User: The target is a cupin domain-containing protein from the Terrabacteria group, possibly just one domain of it: MFHVEFFGESVAAEQLDPDGNVATRILRYEAGADSSPMGVQKHDFWEEVYILEGSFVDLTLDQTFSAGEYACRPPGMPHGPWRTDEGVLTFEVRYRSV

The starting design is an 89-residue minibinder: SEEEQEELRKRAVRTVLLALLYLLEEAGMNPSAELLDARIEGDDVVAVVRVNYVEGGEEKYIDYEIRASLTDEPYVARVEKEALGVYVR

Predicted complex (target, then binder):
Amino acid sequence: MFHVEFFGESVAAEQLDPDGNVATRILRYEAGADSSPMGVQKHDFWEEVYILEGSFVDLTLDQTFSAGEYACRPPGMPHGPWRTDEGVLTFEVRYRSV
Amino acid sequence: SEEEQEELRKRAVRTVLLALLYLLEEAGMNPSAELLDARIEGDDVVAVVRVNYVEGGEEKYIDYEIRASLTDEPYVARVEKEALGVYVR
Repeated sequence: MFHVEFFGESVAAEQLDPDGNVATRILRYEAGADSSPMGVQKHDFWEEVYILEGSFVDLTLDQTFSAGEYACRPPGMPHGPWRTDEGVLTFEVRYRSV
Repeated sequence: SEEEQEELRKRAVRTVLLALLYLLEEAGMNPSAELLDARIEGDDVVAVVRVNYVEGGEEKYIDYEIRASLTDEPYVARVEKEALGVYVR
């Protein structure tokens, strides 16, 4: 568990749930991976994604996201499907507000 | 709003720091972090953090500058990190 205080505000990220609804993970997707079978997704949790390497295309937005970019998805935000042509490595944090 | 966009960039800085600590923890380096500075520079949120870790039985630290800036998408930020130096205690 990591705890970071930032701008006078205490913030923590924890892995609390093995079902992946509350998680901190590094995920690697190989070149050619395509989430189209999953369709557009919505989650009932916050999801933050930081791209460590490579890129992916969000097929709904028709926009490429690359290493160094960060996205924050509040609960209920539709996203995806996505595709990665070269492969992508991400750091993902999922949590619910209390 | 400007407040929501600033909060996004603060989250982005925090999340990049968490990614760094996660990678070091997975490598068995027993990391920890200290915030040395936090500021707003124009549209950027900037933090300077000291990351402590253990490597080869030695206690070390790296000072990072982590900078989050705006993109064309309101839920997206660009985050750069730069090592300012690596030190042995």

Where do they meet?

Advisor: Mostly on the target's strands, with some loop residues nearby. The binder's first helix lies across target residues including Phe6, Ile26, Glu48, Tyr50, Tyr70 and Phe91, while its fourth strand forms backbone hydrogen bonds with the target's Gly68 and Tyr70. All structures and binding effects here are predictions from evaluating modelled interfaces, not measurements.

User: In the binder's first helix, Arg14 touches the target's Val11 and forms a salt bridge with its Glu48. What does Arg14 to Tyr do?

Advisor: It is predicted to be harmless, with no gain over the starting design, which remains the best design so far. The tyrosine gives up the salt bridge and lies against the target's Phe6 and Val11, while binder Leu8 reaches target Cys72. The added packing may offset the lost charge pair, or that pair may contribute little.

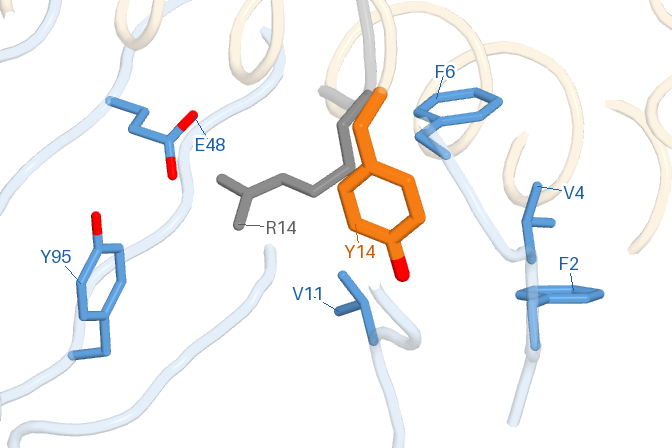
Arg14 to Tyr near target Phe6, Val11 and Glu48, with the old side chain gray, the new one orange and target residues blue. Throughout, dashed lines are the polar contacts of just the one model drawn; the discussion ignores those that don't recur across predictions.

User: Val51, in the binder's second strand, has no consistent contact with the target. What about Val51 to Ile?

Advisor: The prediction is neutral, so valine stays. Isoleucine finds no lasting contact either. Both side chains suit strands, and the extra carbon is probably too far from the target to matter.

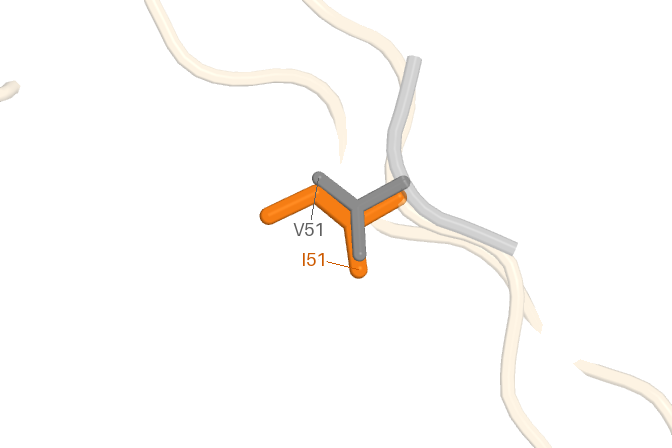
Val51 to Ile, with no target residue close enough to draw.

User: The binder's Arg11, in the first helix, rests against the target's Trp46. How does Arg11 to Leu fare?

Advisor: This mutant is predicted to be harmless, but is not adopted. Leucine touches the target's Glu48 instead, and binder Leu8 and Tyr75 pick up target Cys72 and Pro74, respectively. Arginine's contact with the tryptophan appears replaceable.

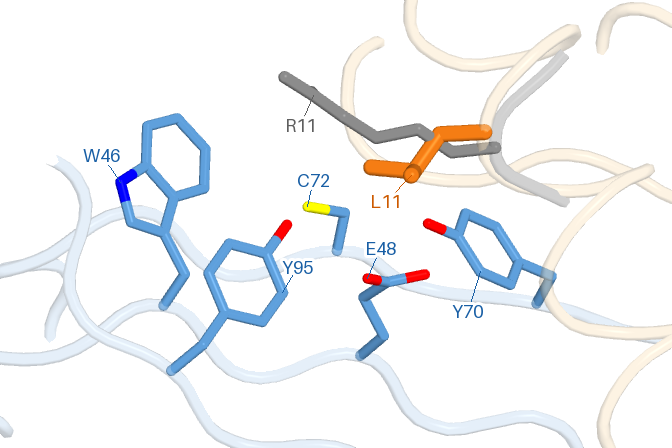
Arg11 to Leu among target Trp46, Glu48, Tyr70, Cys72 and Tyr95.

User: Back to binder Arg14, with its contacts to target Val11 and Glu48. What happens with Arg14 to Asn?

Advisor: Predicted binding is essentially unchanged, and arginine is retained. The shorter asparagine makes no stable target contact. Binder Arg11 gains a hydrogen bond to target Tyr95, while binder Ala38 loses target Phe7. Since both tyrosine and asparagine are tolerated, the salt bridge looks dispensable.

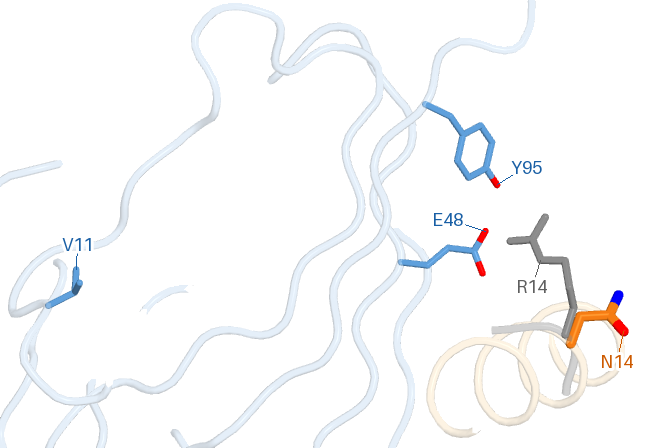
Arg14 to Asn near target Val11, Glu48 and Tyr95.

User: Further along that helix, binder Leu17 touches the target's Val4. And Leu17 to Phe?

Advisor: It is expected to be harmless, without displacing the starting design. Phenylalanine keeps the Val4 contact, and binder Leu18 and Tyr22 gain target Val11 and Phe2, respectively. There seems to be room for a ring, but little reward for it.

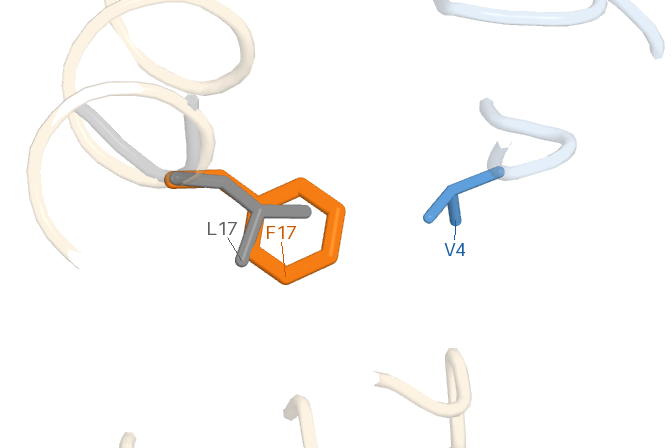
Leu17 to Phe beside target Val4.

User: In the binder's fourth strand, Val76 sits against the target's Phe65. What comes of Val76 to Ile?

Advisor: A neutral result is predicted, and the edit is left behind. Isoleucine meets the same phenylalanine. Either branched, nonpolar side chain presumably covers that ring well enough.

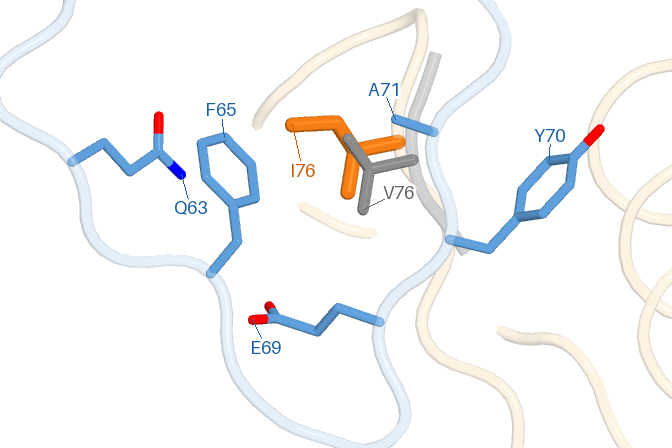
Val76 to Ile near target Gln63, Phe65, Glu69 and Tyr70.

User: Binder Val46, in the second strand, only grazes the target's Phe7. What does Val46 to Phe change?

Advisor: It is predicted to be harmless, and is not kept. The ring makes no persistent target contact, although binder Leu18 gains target Val11. This position probably contributes little to the interface, even with a larger side chain.

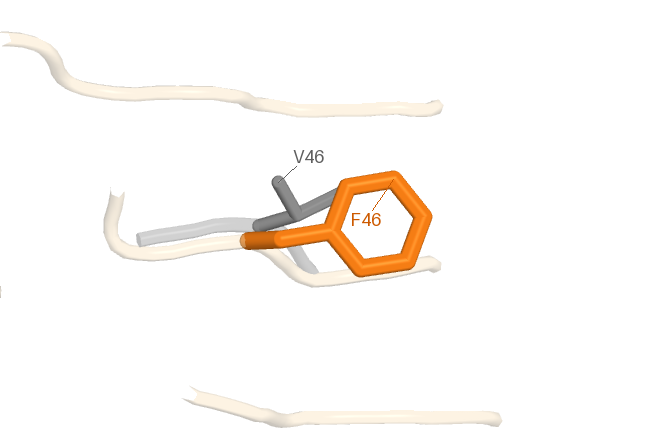
Val46 to Phe, with no target residue within drawing range.

User: Lys10, in the binder's first helix, lies along the target's Phe6 and Phe7. How about Lys10 to Ser?

Advisor: The mutant comes out about level in predicted binding, so lysine stays. Serine holds neither contact, and binder Val45 also loses target Phe7. Lysine's carbon chain can cover aromatic rings, but here that cover apparently adds little.

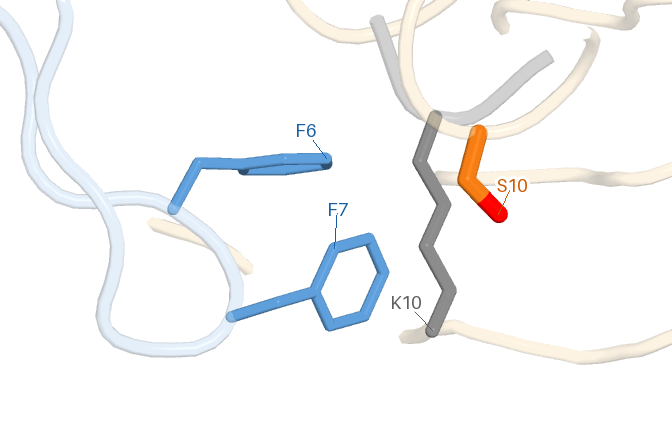
Lys10 to Ser beside target Phe6 and Phe7.

User: The binder's Ala19, also in the first helix, touches the target's Phe91. What is the result of Ala19 to Leu?

Advisor: It is predicted to be helpful, and this mutant becomes the best design so far. Leucine keeps Phe91 and extends to the target's Ile26, Tyr50 and Leu52. Elsewhere, binder Arg14 forms a salt bridge with target Glu9, binder Val76 meets target Glu69, and binder Val79 settles against target Tyr50. The likely explanation is that leucine fills a hydrophobic pocket that alanine leaves largely empty, shielding more nonpolar surface from water.

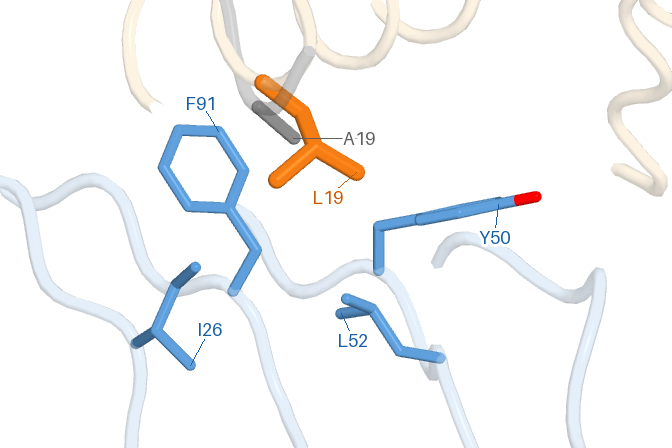
Ala19 to Leu among target Ile26, Tyr50, Leu52 and Phe91.

User: With Leu19 in place, binder Leu17 contacts the target's Val4 and Phe6. What does Leu17 to Ile do?

Advisor: The edit is predicted to be harmless, and is not carried forward. Isoleucine trades those contacts for target Val11, and binder Val45 loses target Phe7. Leucine, phenylalanine and isoleucine all seem acceptable, suggesting that exact shape matters little here.

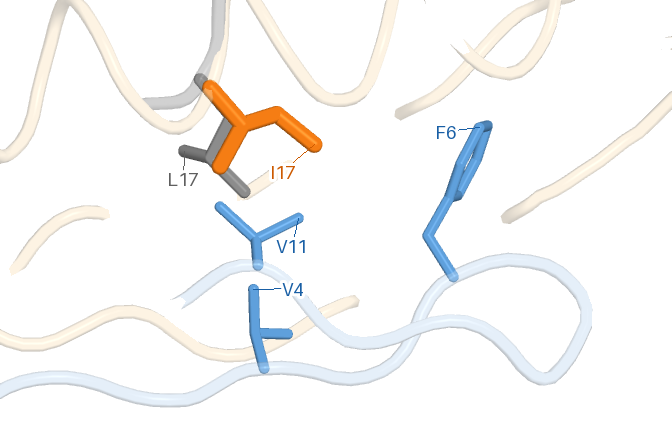
Leu17 to Ile near target Val4, Phe6 and Val11.

User: Glu73, in a binder loop, lies against the target's Gln63. What about Glu73 to Arg?

Advisor: This edit is predicted to be helpful, and joins Leu19 in the best design so far. Arginine keeps the Gln63 contact, donates a hydrogen bond to the backbone of target Thr64 and forms a salt bridge with target Glu69. Binder Leu8 and Tyr75 gain target Cys72 and Pro74, respectively, while binder Val76 loses Glu69. A long, positive side chain plausibly suits a spot offering a carboxylate and a backbone oxygen, both poor partners for glutamate.

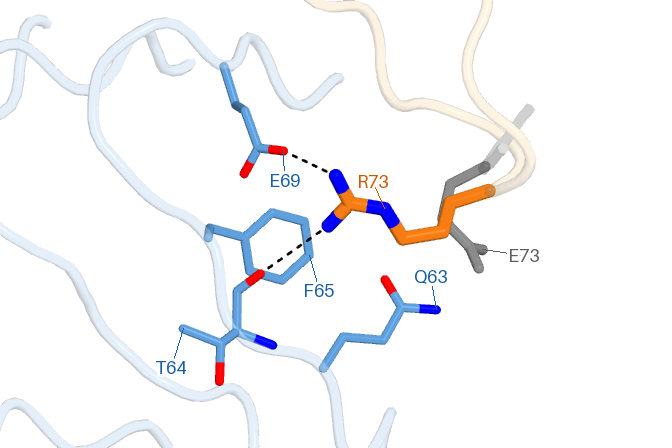
Glu73 to Arg near target Gln63, Thr64, Phe65 and Glu69.

User: In the binder's first helix, Ala12 sits against the target's Tyr70. How does Ala12 to Ile fare?

Advisor: It is predicted to be very harmful, so alanine stays. Isoleucine still touches Tyr70, but binder Leu8, Val16 and Val45 lose target Cys72, Tyr50 and Phe7, respectively. Binder Arg78 gains a hydrogen bond to the backbone of target Ala67. The helix probably lies so close to Tyr70 that extra bulk disturbs its seating.

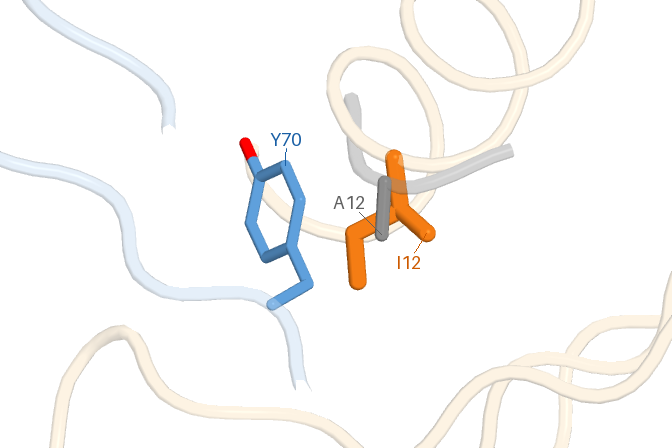
Ala12 to Ile beside target Tyr70.

User: Binder Leu19 contacts the target's Ile26, Tyr50, Leu52 and Phe91. What happens with Leu19 to Ala, now that Arg73 is present?

Advisor: The reversal is predicted to be harmful, and leucine is retained. Alanine reaches only Phe91. Also lost are binder Arg11's hydrogen bond to target Tyr95, binder Arg14's salt bridge with target Glu9, and binder Val79's packing against target Tyr50. This supports the idea that filling the pocket matters, with or without Arg73.

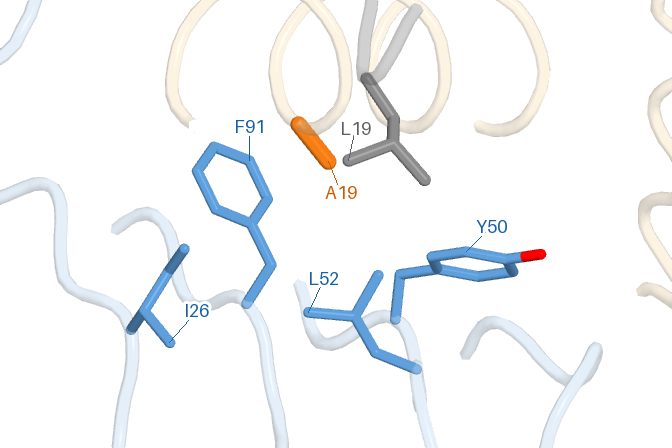
Leu19 to Ala among target Ile26, Tyr50, Leu52 and Phe91.

User: Returning to binder Ala12, against target Tyr70, what does Ala12 to Leu give?

Advisor: The prediction is strongly harmful, and the mutant is dropped. No reliable bound arrangement emerges, so its contacts cannot be described. Leucine generally suits helices better than isoleucine does, which points to size as the shared problem.

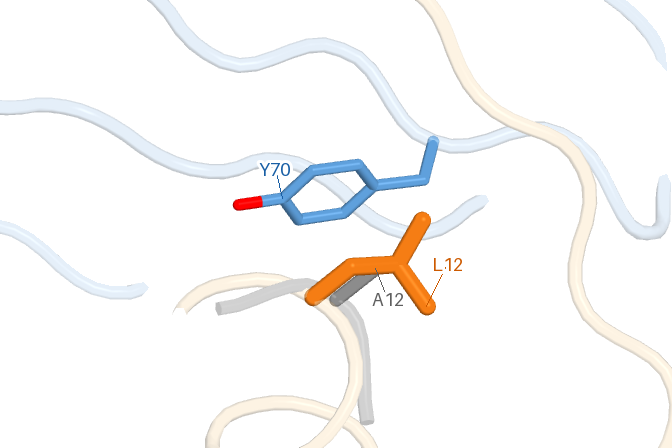
Ala12 to Leu beside target Tyr70.

User: Leu35, in the binder's first strand, touches the target's Phe6. And Leu35 to Phe?

Advisor: It is predicted to be harmless, leaving the best design so far unchanged. The ring keeps the Phe6 contact, and binder Arg14 gains a hydrogen bond to target Tyr95. An aromatic partner for Phe6 seems to offer no more than leucine does.

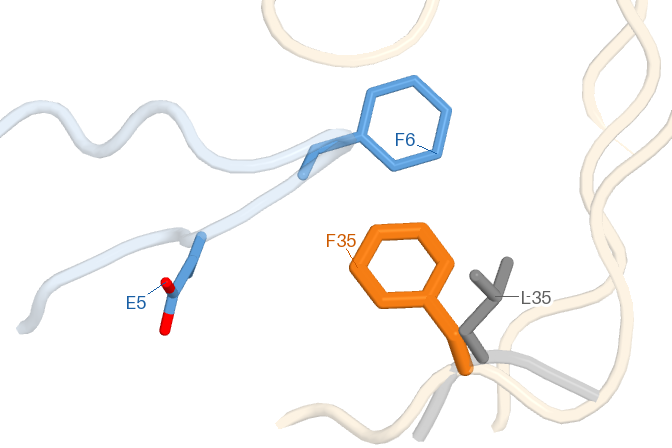
Leu35 to Phe near target Glu5 and Phe6.

User: Tyr22, in the binder's first helix, rests on the target's Thr24, Ile26 and Phe91. What is the effect of Tyr22 to Phe?

Advisor: The predicted effect is neutral, so tyrosine stays. Phenylalanine preserves those contacts, and a hydrogen bond again appears between binder Arg14 and target Tyr95. The ring evidently does the packing, with little need for the hydroxyl.

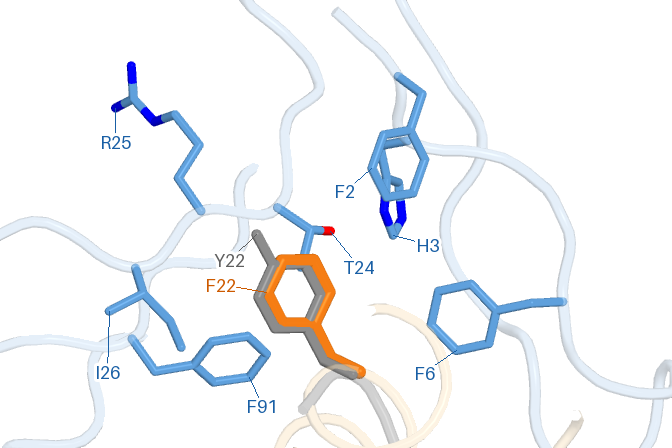
Tyr22 to Phe near target Phe2, Thr24, Ile26 and Phe91.

User: Its binder neighbor Leu21 touches the target's Phe2. How about Leu21 to Val?

Advisor: This one is predicted to be harmless, and is not adopted. Valine still reaches Phe2, binder Leu17 gains target Val4, and binder Arg14 hydrogen-bonds to target Tyr95. A smaller nonpolar side chain appears sufficient against this target loop.

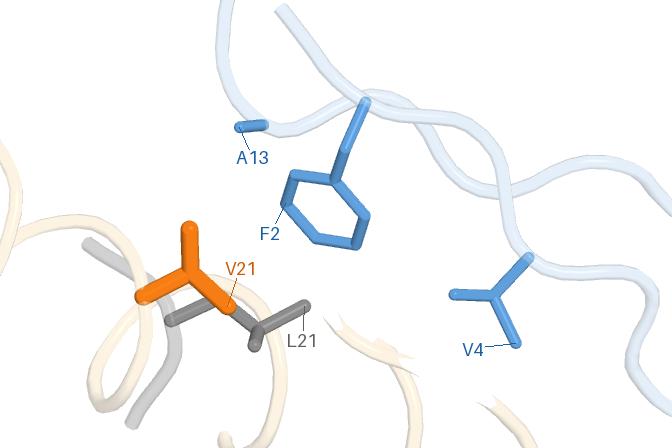
Leu21 to Val near target Phe2, Val4 and Ala13.

User: At binder Ala12 again, facing target Tyr70, what does Ala12 to Tyr do?

Advisor: It is predicted to be severely harmful, and alanine remains. The complex cannot be modelled with confidence, leaving no trustworthy contacts. Aromatic rings can stack, but the results with isoleucine, leucine and tyrosine all suggest too little space here for a large side chain.

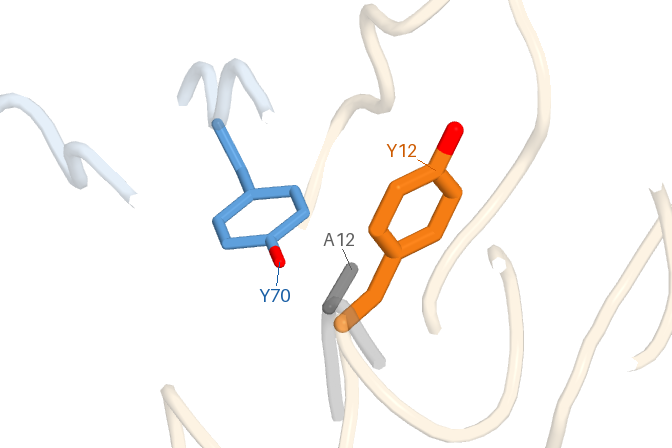
Ala12 to Tyr beside target Tyr70.

User: Which design is best overall?

Advisor: The one carrying Ala19 to Leu and Glu73 to Arg. It is predicted to bind far better than the starting design, and its interface is modelled with confidence.

Its sequence is: SEEEQEELRKRAVRTVLLLLLYLLEEAGMNPSAELLDARIEGDDVVAVVRVNYVEGGEEKYIDYEIRASLTDRPYVARVEKEALGVYVR

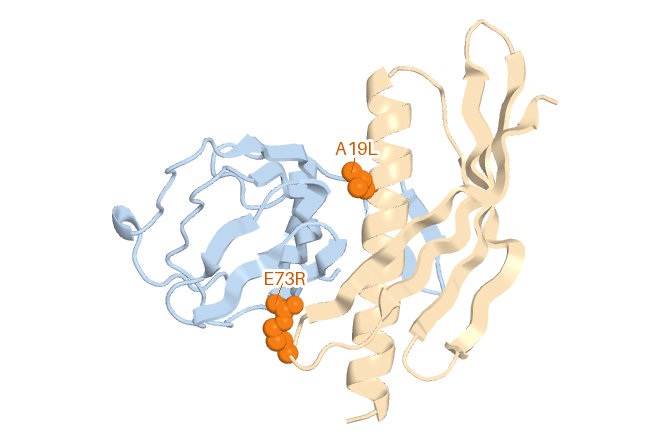
The final complex, with the target pale blue, the binder pale orange and side chains that differ from the start as orange spheres.

User: What does this target want from a binder?

Advisor: The predictions favor a helix fitted closely to the target's strands, with a small side chain, alanine, at binder position 12 against target Tyr70. At binder position 19 they favor a larger hydrophobic one, leucine, among target Ile26, Tyr50, Leu52 and Phe91. At binder position 73 they favor arginine, whose positive tip reaches target Glu69 and the Thr64 backbone.

The modelled interface also includes binder Thr15's hydrogen bond to target Glu48, binder Leu18's packing against target Phe91, and backbone bonds from binder Tyr75, Ala77 and Val79 to target Cys72, Tyr70 and Gly68. None of these binder positions is edited, so their individual worth is untested.

Either ring tried serves at binder position 22, and the nonpolar alternatives tried serve at 17, 21, 35 and 76. Binder positions 10, 11, 14, 46 and 51 tolerate their substitutions without predicted gain. The predictions argue against returning to alanine at 19 or glutamate at 73, and most strongly against adding bulk at 12.